The starting design is a 90-residue minibinder set against an AMP-binding enzyme C-terminal domain-containing protein from Bilateria. All structures and effects described here are computational predictions, judged at the interface, and none is measured.

Target sequence: MLKVDYHDAVFVVGALDETLILRGMRYHPIDIENSVMRAHKRIAECAVFTWTNLLVVVAELDGPETEALDLVALITNTVLEEHHLIVGIVVIADPGTVPINSRGEKQRMHLRDGFLADQLDPIYVAYNM

Starting binder: GSSNFPKYAIKIEGEYKGKKSLVKISIKAKDKESIREETYTIKAKMSFKEILELILKVIENKEKIKGAKSIDEVVKIIKEIIEEVKKENQ

The two are predicted to dock like this:
């Protein structure tokens, strides 16, 4: 059993239209990403970050682009059920979109920079308020 | 203000890759004390940049949307935002 004590996650139970991220709480990106990765075999890679107090999930689809819509619902439901977090934006992208350095480390801030600069060229984007 | 106004949810979706996407904006209104839901869908052609700007403007107008008295008022607000985004990107 792996327990990670340097990250904190805040769960909101019941009030789905409220945000808690501005309260200085930490979440564990790798735990969310691993849950998403386990949810579907065609998700080749997954990275999360925050933007404007929204949780953003970028998932690489290794398969037909027609599957992108089904993945959005799967990702949002998985994250809600397992982490009690509302996903604000889902980005479905081609394999290779998540920058990974030579040590296998996800470069989440580089990904966020690319997202904001319209450089990801996504297959599909969904936003929930 | 009255606390009996409906709660609204907005979903913005787009297929996007090297082409203008037909973006679907779904607006749902649910009465505070009932199970009844109303849904309205807007379709517009928007680029990825325009979708991000739309999201930002929806966030900026969150209080105006929350204070709306009907789904028709929210739809009007969203259509106005879409027009602003498109004008700014001409």
């Amino acid at each position: 059993m792996l327990k990670v004590d340097y990250h904190d996650a805040v769960f909101v139970v019941g009030a789905l239209d409220e945000t808690l991220i501005l309260r200085g709480m930490r979440y564990h990106p790798i735990d969310i990403e691993n849950s998403v990765m386990r949810a579907h075999k065609r998700i080749a890679e997954c990275a999360v970050f925050t933007w404007t107090n929204l949780l953003v999930v970028v998932a690489e689809l290794d398969g037909p682009e027609t599957e992108a819509l089904d993945l959005v619902a799967l990702i949002t439901n998985t994250v809600l059920e397992e982490h009690h977090l509302i996903v604000g934006i889902v980005v479905i992208a081609d394999p290779g979109t998540v920058p990974i350095n030579s040590r296998g480390e996800k470069q989440r801030m580089h990904l966020r920079d690319g997202f904001l600069a319209d450089q990801l060229d996504p297959i599909y984007v969904a936003y929930n308020m | 203000g009255s606390s009996n106004f409906p709660k609204y949810a907005i979903k913005i979706e787009g297929e996007y890759k090297g082409k203008k996407s037909l973006v679907k904006i779904s607006i749902k209104a649910k009465d505070k004390e009932s199970i009844r839901e109303e849904t309205y869908t807007i379709k517009a052609k928007m680029s990825f940049k325009e979708i991000l700007e739309l999201i930002l403007k929806v966030i900026e107008n969150k209080e105006k949307i929350k204070g709306a008295k009907s789904i028709d008022e929210v739809v009007k607000i969203i259509k106005e935002i879409i027009e602003e985004v498109k004008k700014e990107n001409q």

The binder's first strand and following loop run along target residues I123 to M129, held by backbone hydrogen bonds from I10, I12, G14 and Y16. Binder K17 forms salt bridges with target E65 and D94. From the binder's first helix, F48, L52, I55, L56 and I59 cover a largely hydrophobic surface that includes target W51, L54, F115 and Y127. Every edit below is in the binder.

Problem: What does K17R/F48L/L56E do to the starting design?

Solution: Predicted binding is stronger, and this becomes the best design so far. In the binder's loop, R17 keeps the salt bridges to target E65 and D94 and adds D121, plausibly because arginine's broad charged tip can span several carboxylates. On the helix, the smaller L48 retains target F115 and D118 but loses P122 and V125, while E56 rests against target W51 as leucine did. The edits' individual shares are unknown.

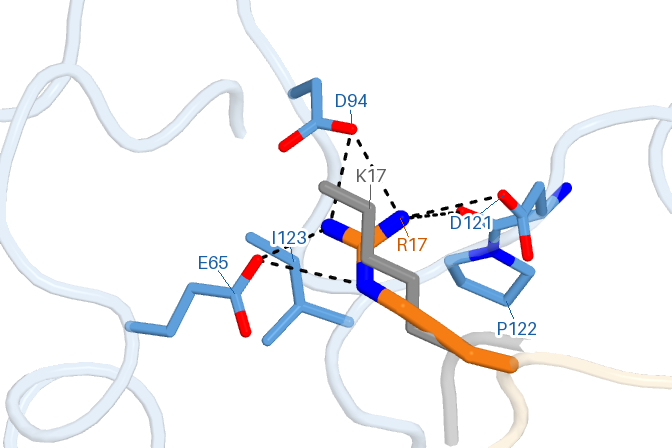
K17R near target E65, D94 and D121, with the old side chain gray, the new one orange and target residues blue. Here and below, any dashes link polar atoms that lie close in one sampled model; a bond that most other predictions lack is treated as absent in the text.

Problem: With those edits in place, how does Y16E/L48F fare?

Solution: It is predicted to be very helpful and is carried forward. Binder position 16 trades target P122 and V125 for Y124, while F48 touches the same target F115 and D118 as leucine. The binder shifts, giving up backbone hydrogen bonds from I10 and I12, and its E15 now hydrogen-bonds to the backbone of target V125 and to Y127. The benefit may lie in this reseating of the loop.

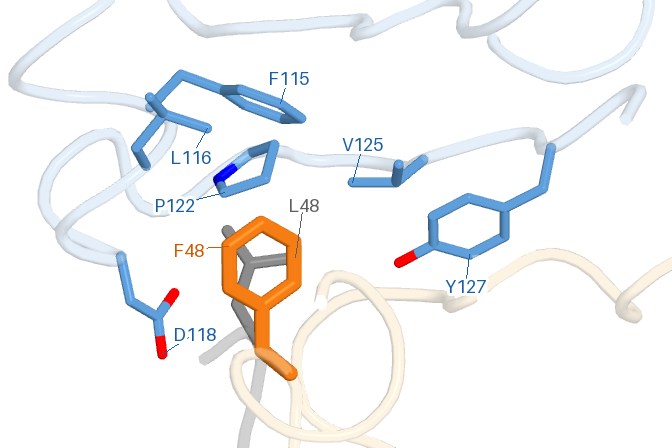
L48F beside target F115, D118, P122 and V125.

Problem: What follows from R17H/E56F, in the loop and helix?

Solution: Predicted binding is far weaker. The variant cannot be placed reliably, so its contacts are unknown. Histidine is shorter than arginine and mostly uncharged, so it probably cannot replace the salt bridges to target E65, D94 and D121. Putting a ring at binder position 56, by target W51 and T52, may also matter.

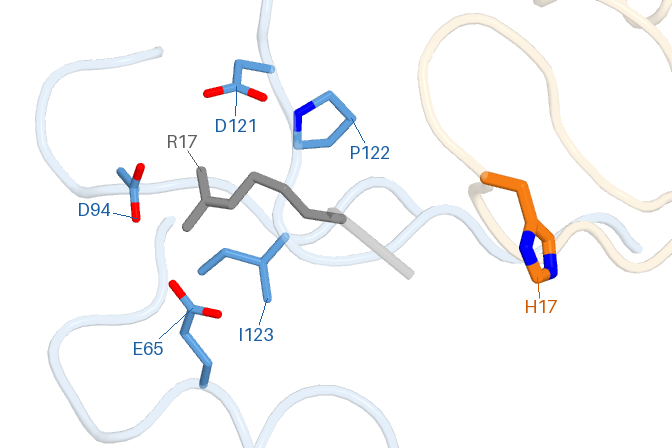
R17H, laid onto the earlier design's pose, near target E65, D94 and D121.

Problem: How does the loop respond to E16K/R17N?

Solution: The pair is predicted to be very harmful. Binder K16 leaves target Y124 and only grazes P122, and the short, neutral N17 makes no lasting contact. The binder moves, and its E15 loses its hydrogen bonds as well. Losing the charge pairing at position 17 is a likely contributor.

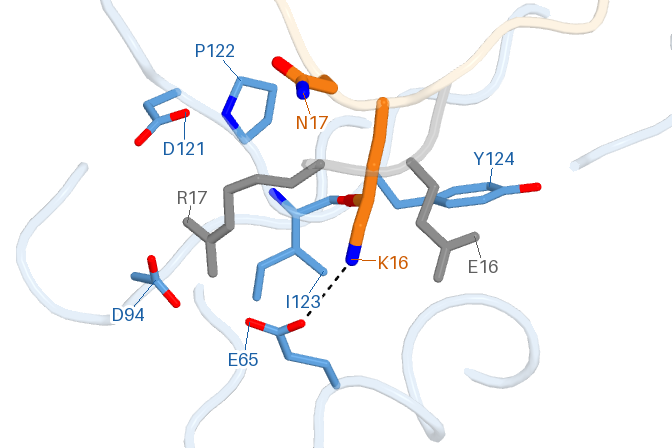
E16K/R17N near target E65, D94, D121, P122 and Y124.

Problem: What is the effect of A9I/E15F/I65Y?

Solution: Much weaker binding is predicted. Binder F15 leans on target V125 but lacks glutamate's hydrogen bonds to the V125 backbone and Y127. The pose changes, and binder R17 no longer lies against target D121. Binder positions 9, in the strand, and 65, in the helix, have no consistent target contact before or after, so any effect of theirs is presumably indirect.

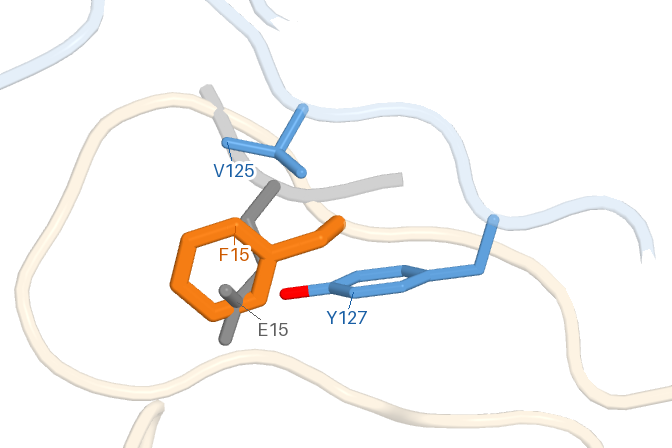
E15F beside target V125 and Y127.

Problem: Where does A9V/R17E/I65V lead?

Solution: Predicted binding weakens sharply, and no dependable pose emerges. Binder positions 9 and 65 were not steadily touching the target. R17E, however, puts a negative charge where arginine met target E65, D94 and D121, making repulsion a reasonable explanation.

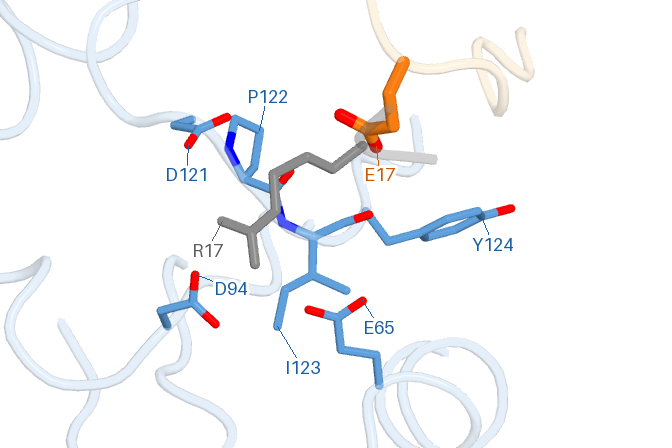
R17E near target E65, D94 and D121.

Problem: How does E15F/S47N/F48L compare with the best design so far?

Solution: It is predicted to be helpful, and all its edits are kept. As the pose adjusts, binder F15 settles against target P122 and V125, this time preserving the backbone hydrogen bond to V125. Binder L48 leaves target F115 and contacts D118, P122, V125 and Y127. Binder loop position 47 stays out of steady contact. The ring and the smaller leucine may fit this hydrophobic patch well together, which could explain why E15F fared differently alongside F48.

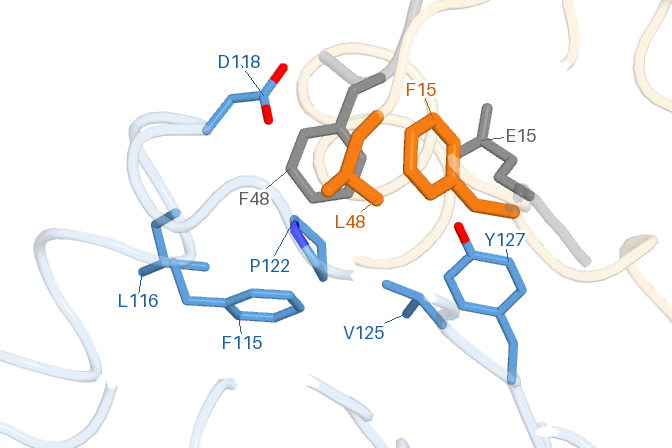
E15F/F48L around target D118, P122, V125 and Y127.

Problem: Building on that design, what does K11V/I12T/K66F do?

Solution: Predicted binding is weaker. In the binder's strand, V11 only brushes target D8 to F11, and the smaller, polar T12 keeps target Y127 but loses M129. On the helix, position 66 moves from target D17 to V13 and G14. The binder shifts and its V58 also leaves target M129, so poorer cover of that methionine may be the cost.

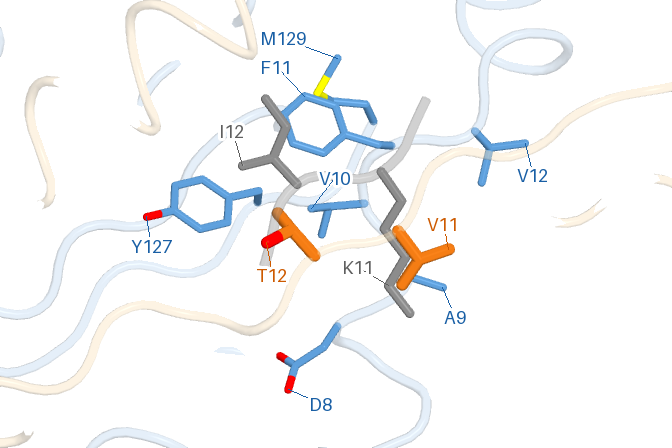
K11V/I12T near target F11, Y127 and M129.

Problem: What happens with E16Q/I59M?

Solution: This variant is predicted to be very harmful. Binder Q16 swaps target Y124 for P122 and a backbone hydrogen bond with I123, while M59 on the helix swaps target L54 for M129. Binder I10 and I12 regain their backbone bonds, but F15 loses target V125 and R17 loses its bond to the target D121 backbone. The loop's seating appears to matter more than the restored strand pairing.

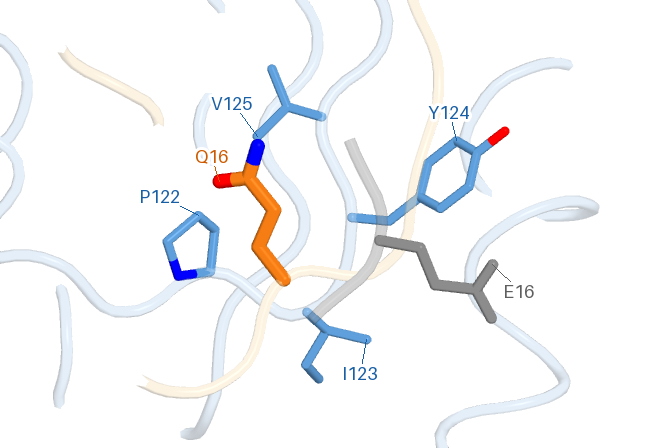
E16Q beside target P122, I123 and Y124.

Problem: What about K11V/I12T alone?

Solution: Binding is again predicted to be weaker, so the drop does not require K66F. Binder position 11 remains at the fringe of the interface, and T12 again holds target Y127 without M129. That suggests isoleucine's larger hydrophobic side chain is useful here.

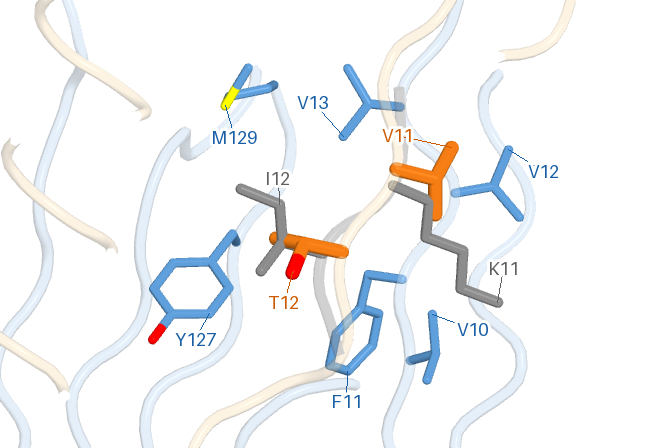
K11V/I12T near target V10, F11, V13, Y127 and M129.

Problem: And how does K11V/I12T/I59M perform?

Solution: It too is predicted to be harmful relative to the best design so far. The long, flexible binder M59 keeps target L54 and also reaches F11 and T52. Those extra contacts do not rescue a variant in which binder T12 still misses target M129 and V11 has no stable contact.

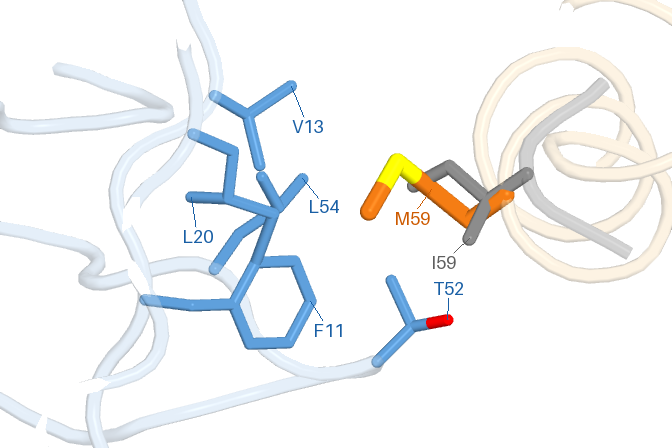
I59M near target F11, T52 and L54.

Problem: What comes of I12T/I59M/K62E?

Solution: The prediction is far weaker binding. On the binder's helix, K62 lay against target L16, close to the similarly charged R23. Glutamate might seem a better match, yet E62 finds no steady partner. The binder shifts, its M59 moves from target L54 to M129, and its T12 loses M129. Any relief from repulsion seems outweighed by lost packing.

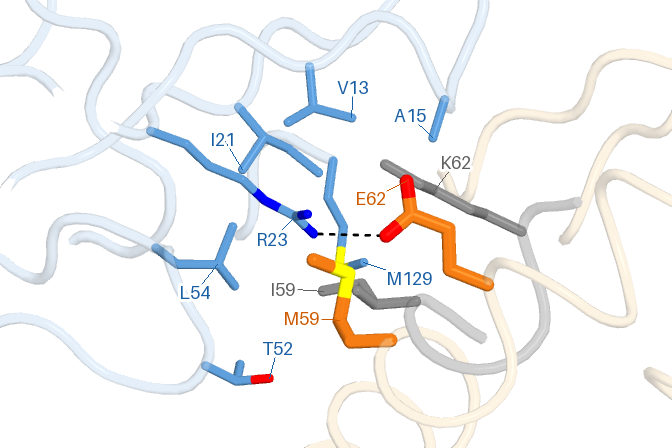
I59M/K62E near target R23, L54 and M129.

Problem: How does I12G/F15E/I55L change things?

Solution: It is predicted to do substantial harm. Without a side chain, binder G12 loses target M129 and scarcely reaches Y127. Binder E15 hydrogen-bonds to target Y127, but both it and L48 stop packing against P122 and V125. On the helix, L55 adds target L54 and I89 to its contacts, apparently too little to offset the lost hydrophobic cover.

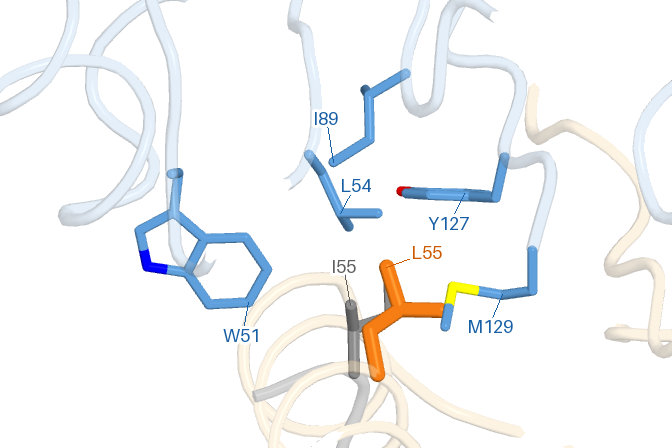
I55L among target W51, L54, I89, Y127 and M129.

Problem: What does E16Q/L48Y/L52M bring?

Solution: Predicted binding is much weaker. Binder Y48 hydrogen-bonds to the backbone of target F115 but gives up P122, V125 and Y127, and its helix neighbor M52 loses target L116. Binder Q16 again leaves target Y124, now for P122, V125 and the I123 backbone. As in the other E16Q variant, the strand's backbone bonds return while binder F15 loses target V125, hinting that glutamine favors a less suitable pose.

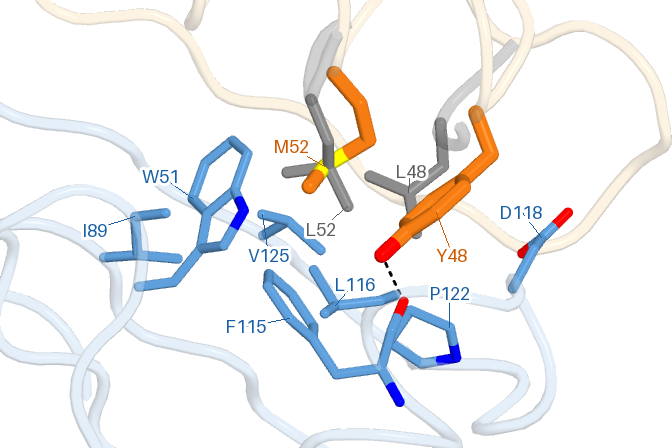
L48Y/L52M near target W51, F115, L116 and D118.

Problem: What is the result of K11E/E16I/I59M?

Solution: A large loss of binding is predicted, with the binder's placement too uncertain to read. Previously, binder K11 skimmed target F11, E16 lay along target Y124 and I59 met target L54. With no new contacts to compare, the cause stays unresolved.

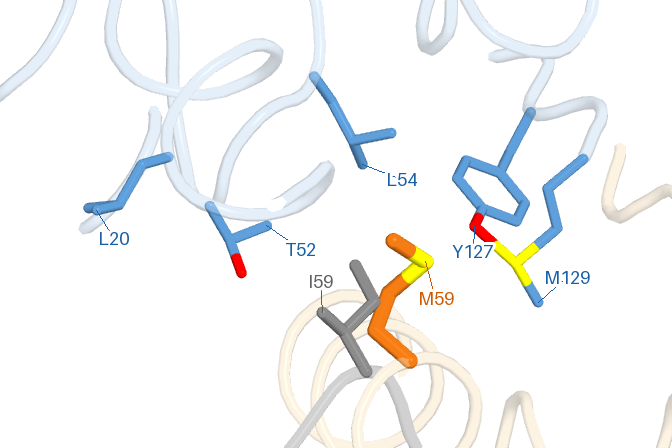
I59M near target T52, L54 and M129.

Problem: How does R17H/L48I/L52V turn out?

Solution: The combination is predicted to be very harmful and yields no trustworthy pose. Histidine again probably fails to satisfy the target's acidic cluster. Isoleucine and valine branch close to the backbone and suit helices less well than leucine, so they may also weaken the binder's cover of target W51, F115 and V125.

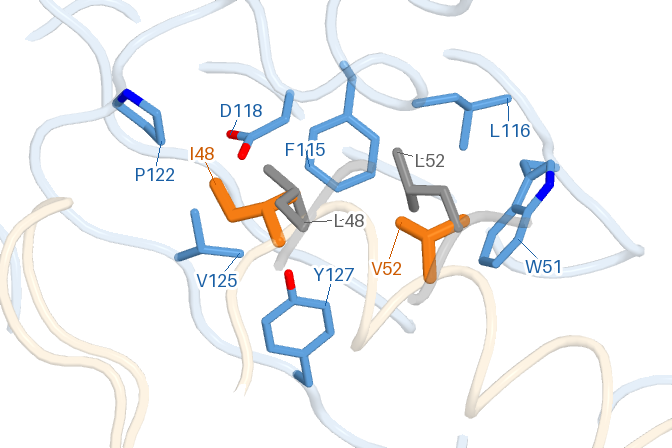
L48I/L52V near target W51, F115, L116 and V125.

The best design overall comes from the E15F/S47N/F48L variant and carries E15F/Y16E/K17R/S47N/F48L/L56E relative to the start. Its predicted binding is far stronger than the starting design's, and its interface is modelled with confidence.

Final binder: GSSNFPKYAIKIEGFERGKKSLVKISIKAKDKESIREETYTIKAKMNLKEILELIEKVIENKEKIKGAKSIDEVVKIIKEIIEEVKKENQ

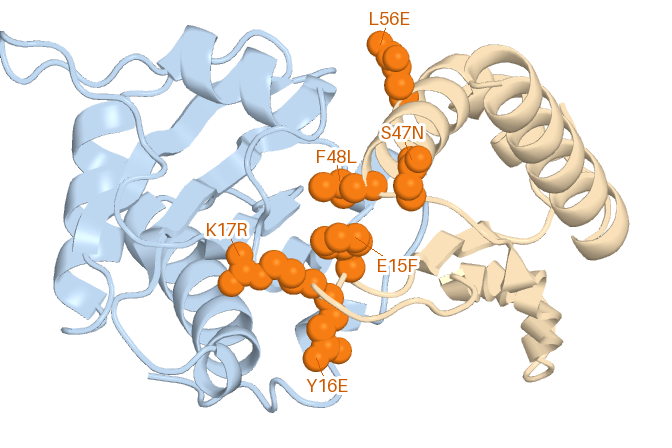
The whole final complex, with the target pale blue, the binder pale orange and side chains that differ from the start as orange spheres.

The predictions favor a binder whose loop hydrogen-bonds to the backbone of target I123 and V125. They favor a long, positive arginine at binder position 17, facing target E65, D94 and D121, and glutamate at 16, against target Y124. Phenylalanine at binder 15 with leucine at 48 covers target P122 and V125. Hydrophobic side chains carry most of the rest: binder I12 and I55 on target Y127 and M129, binder L52 on target W51, F115 and L116, and binder I59 on target L54.

The predictions argue against short, neutral or acidic residues at binder 17, small or polar ones at 12, and replacing E16, though these edits were always tested in combination. Extra helix contacts or restored strand hydrogen bonds are not favored when they come at the expense of the loop's seating or its neighboring hydrophobic contacts.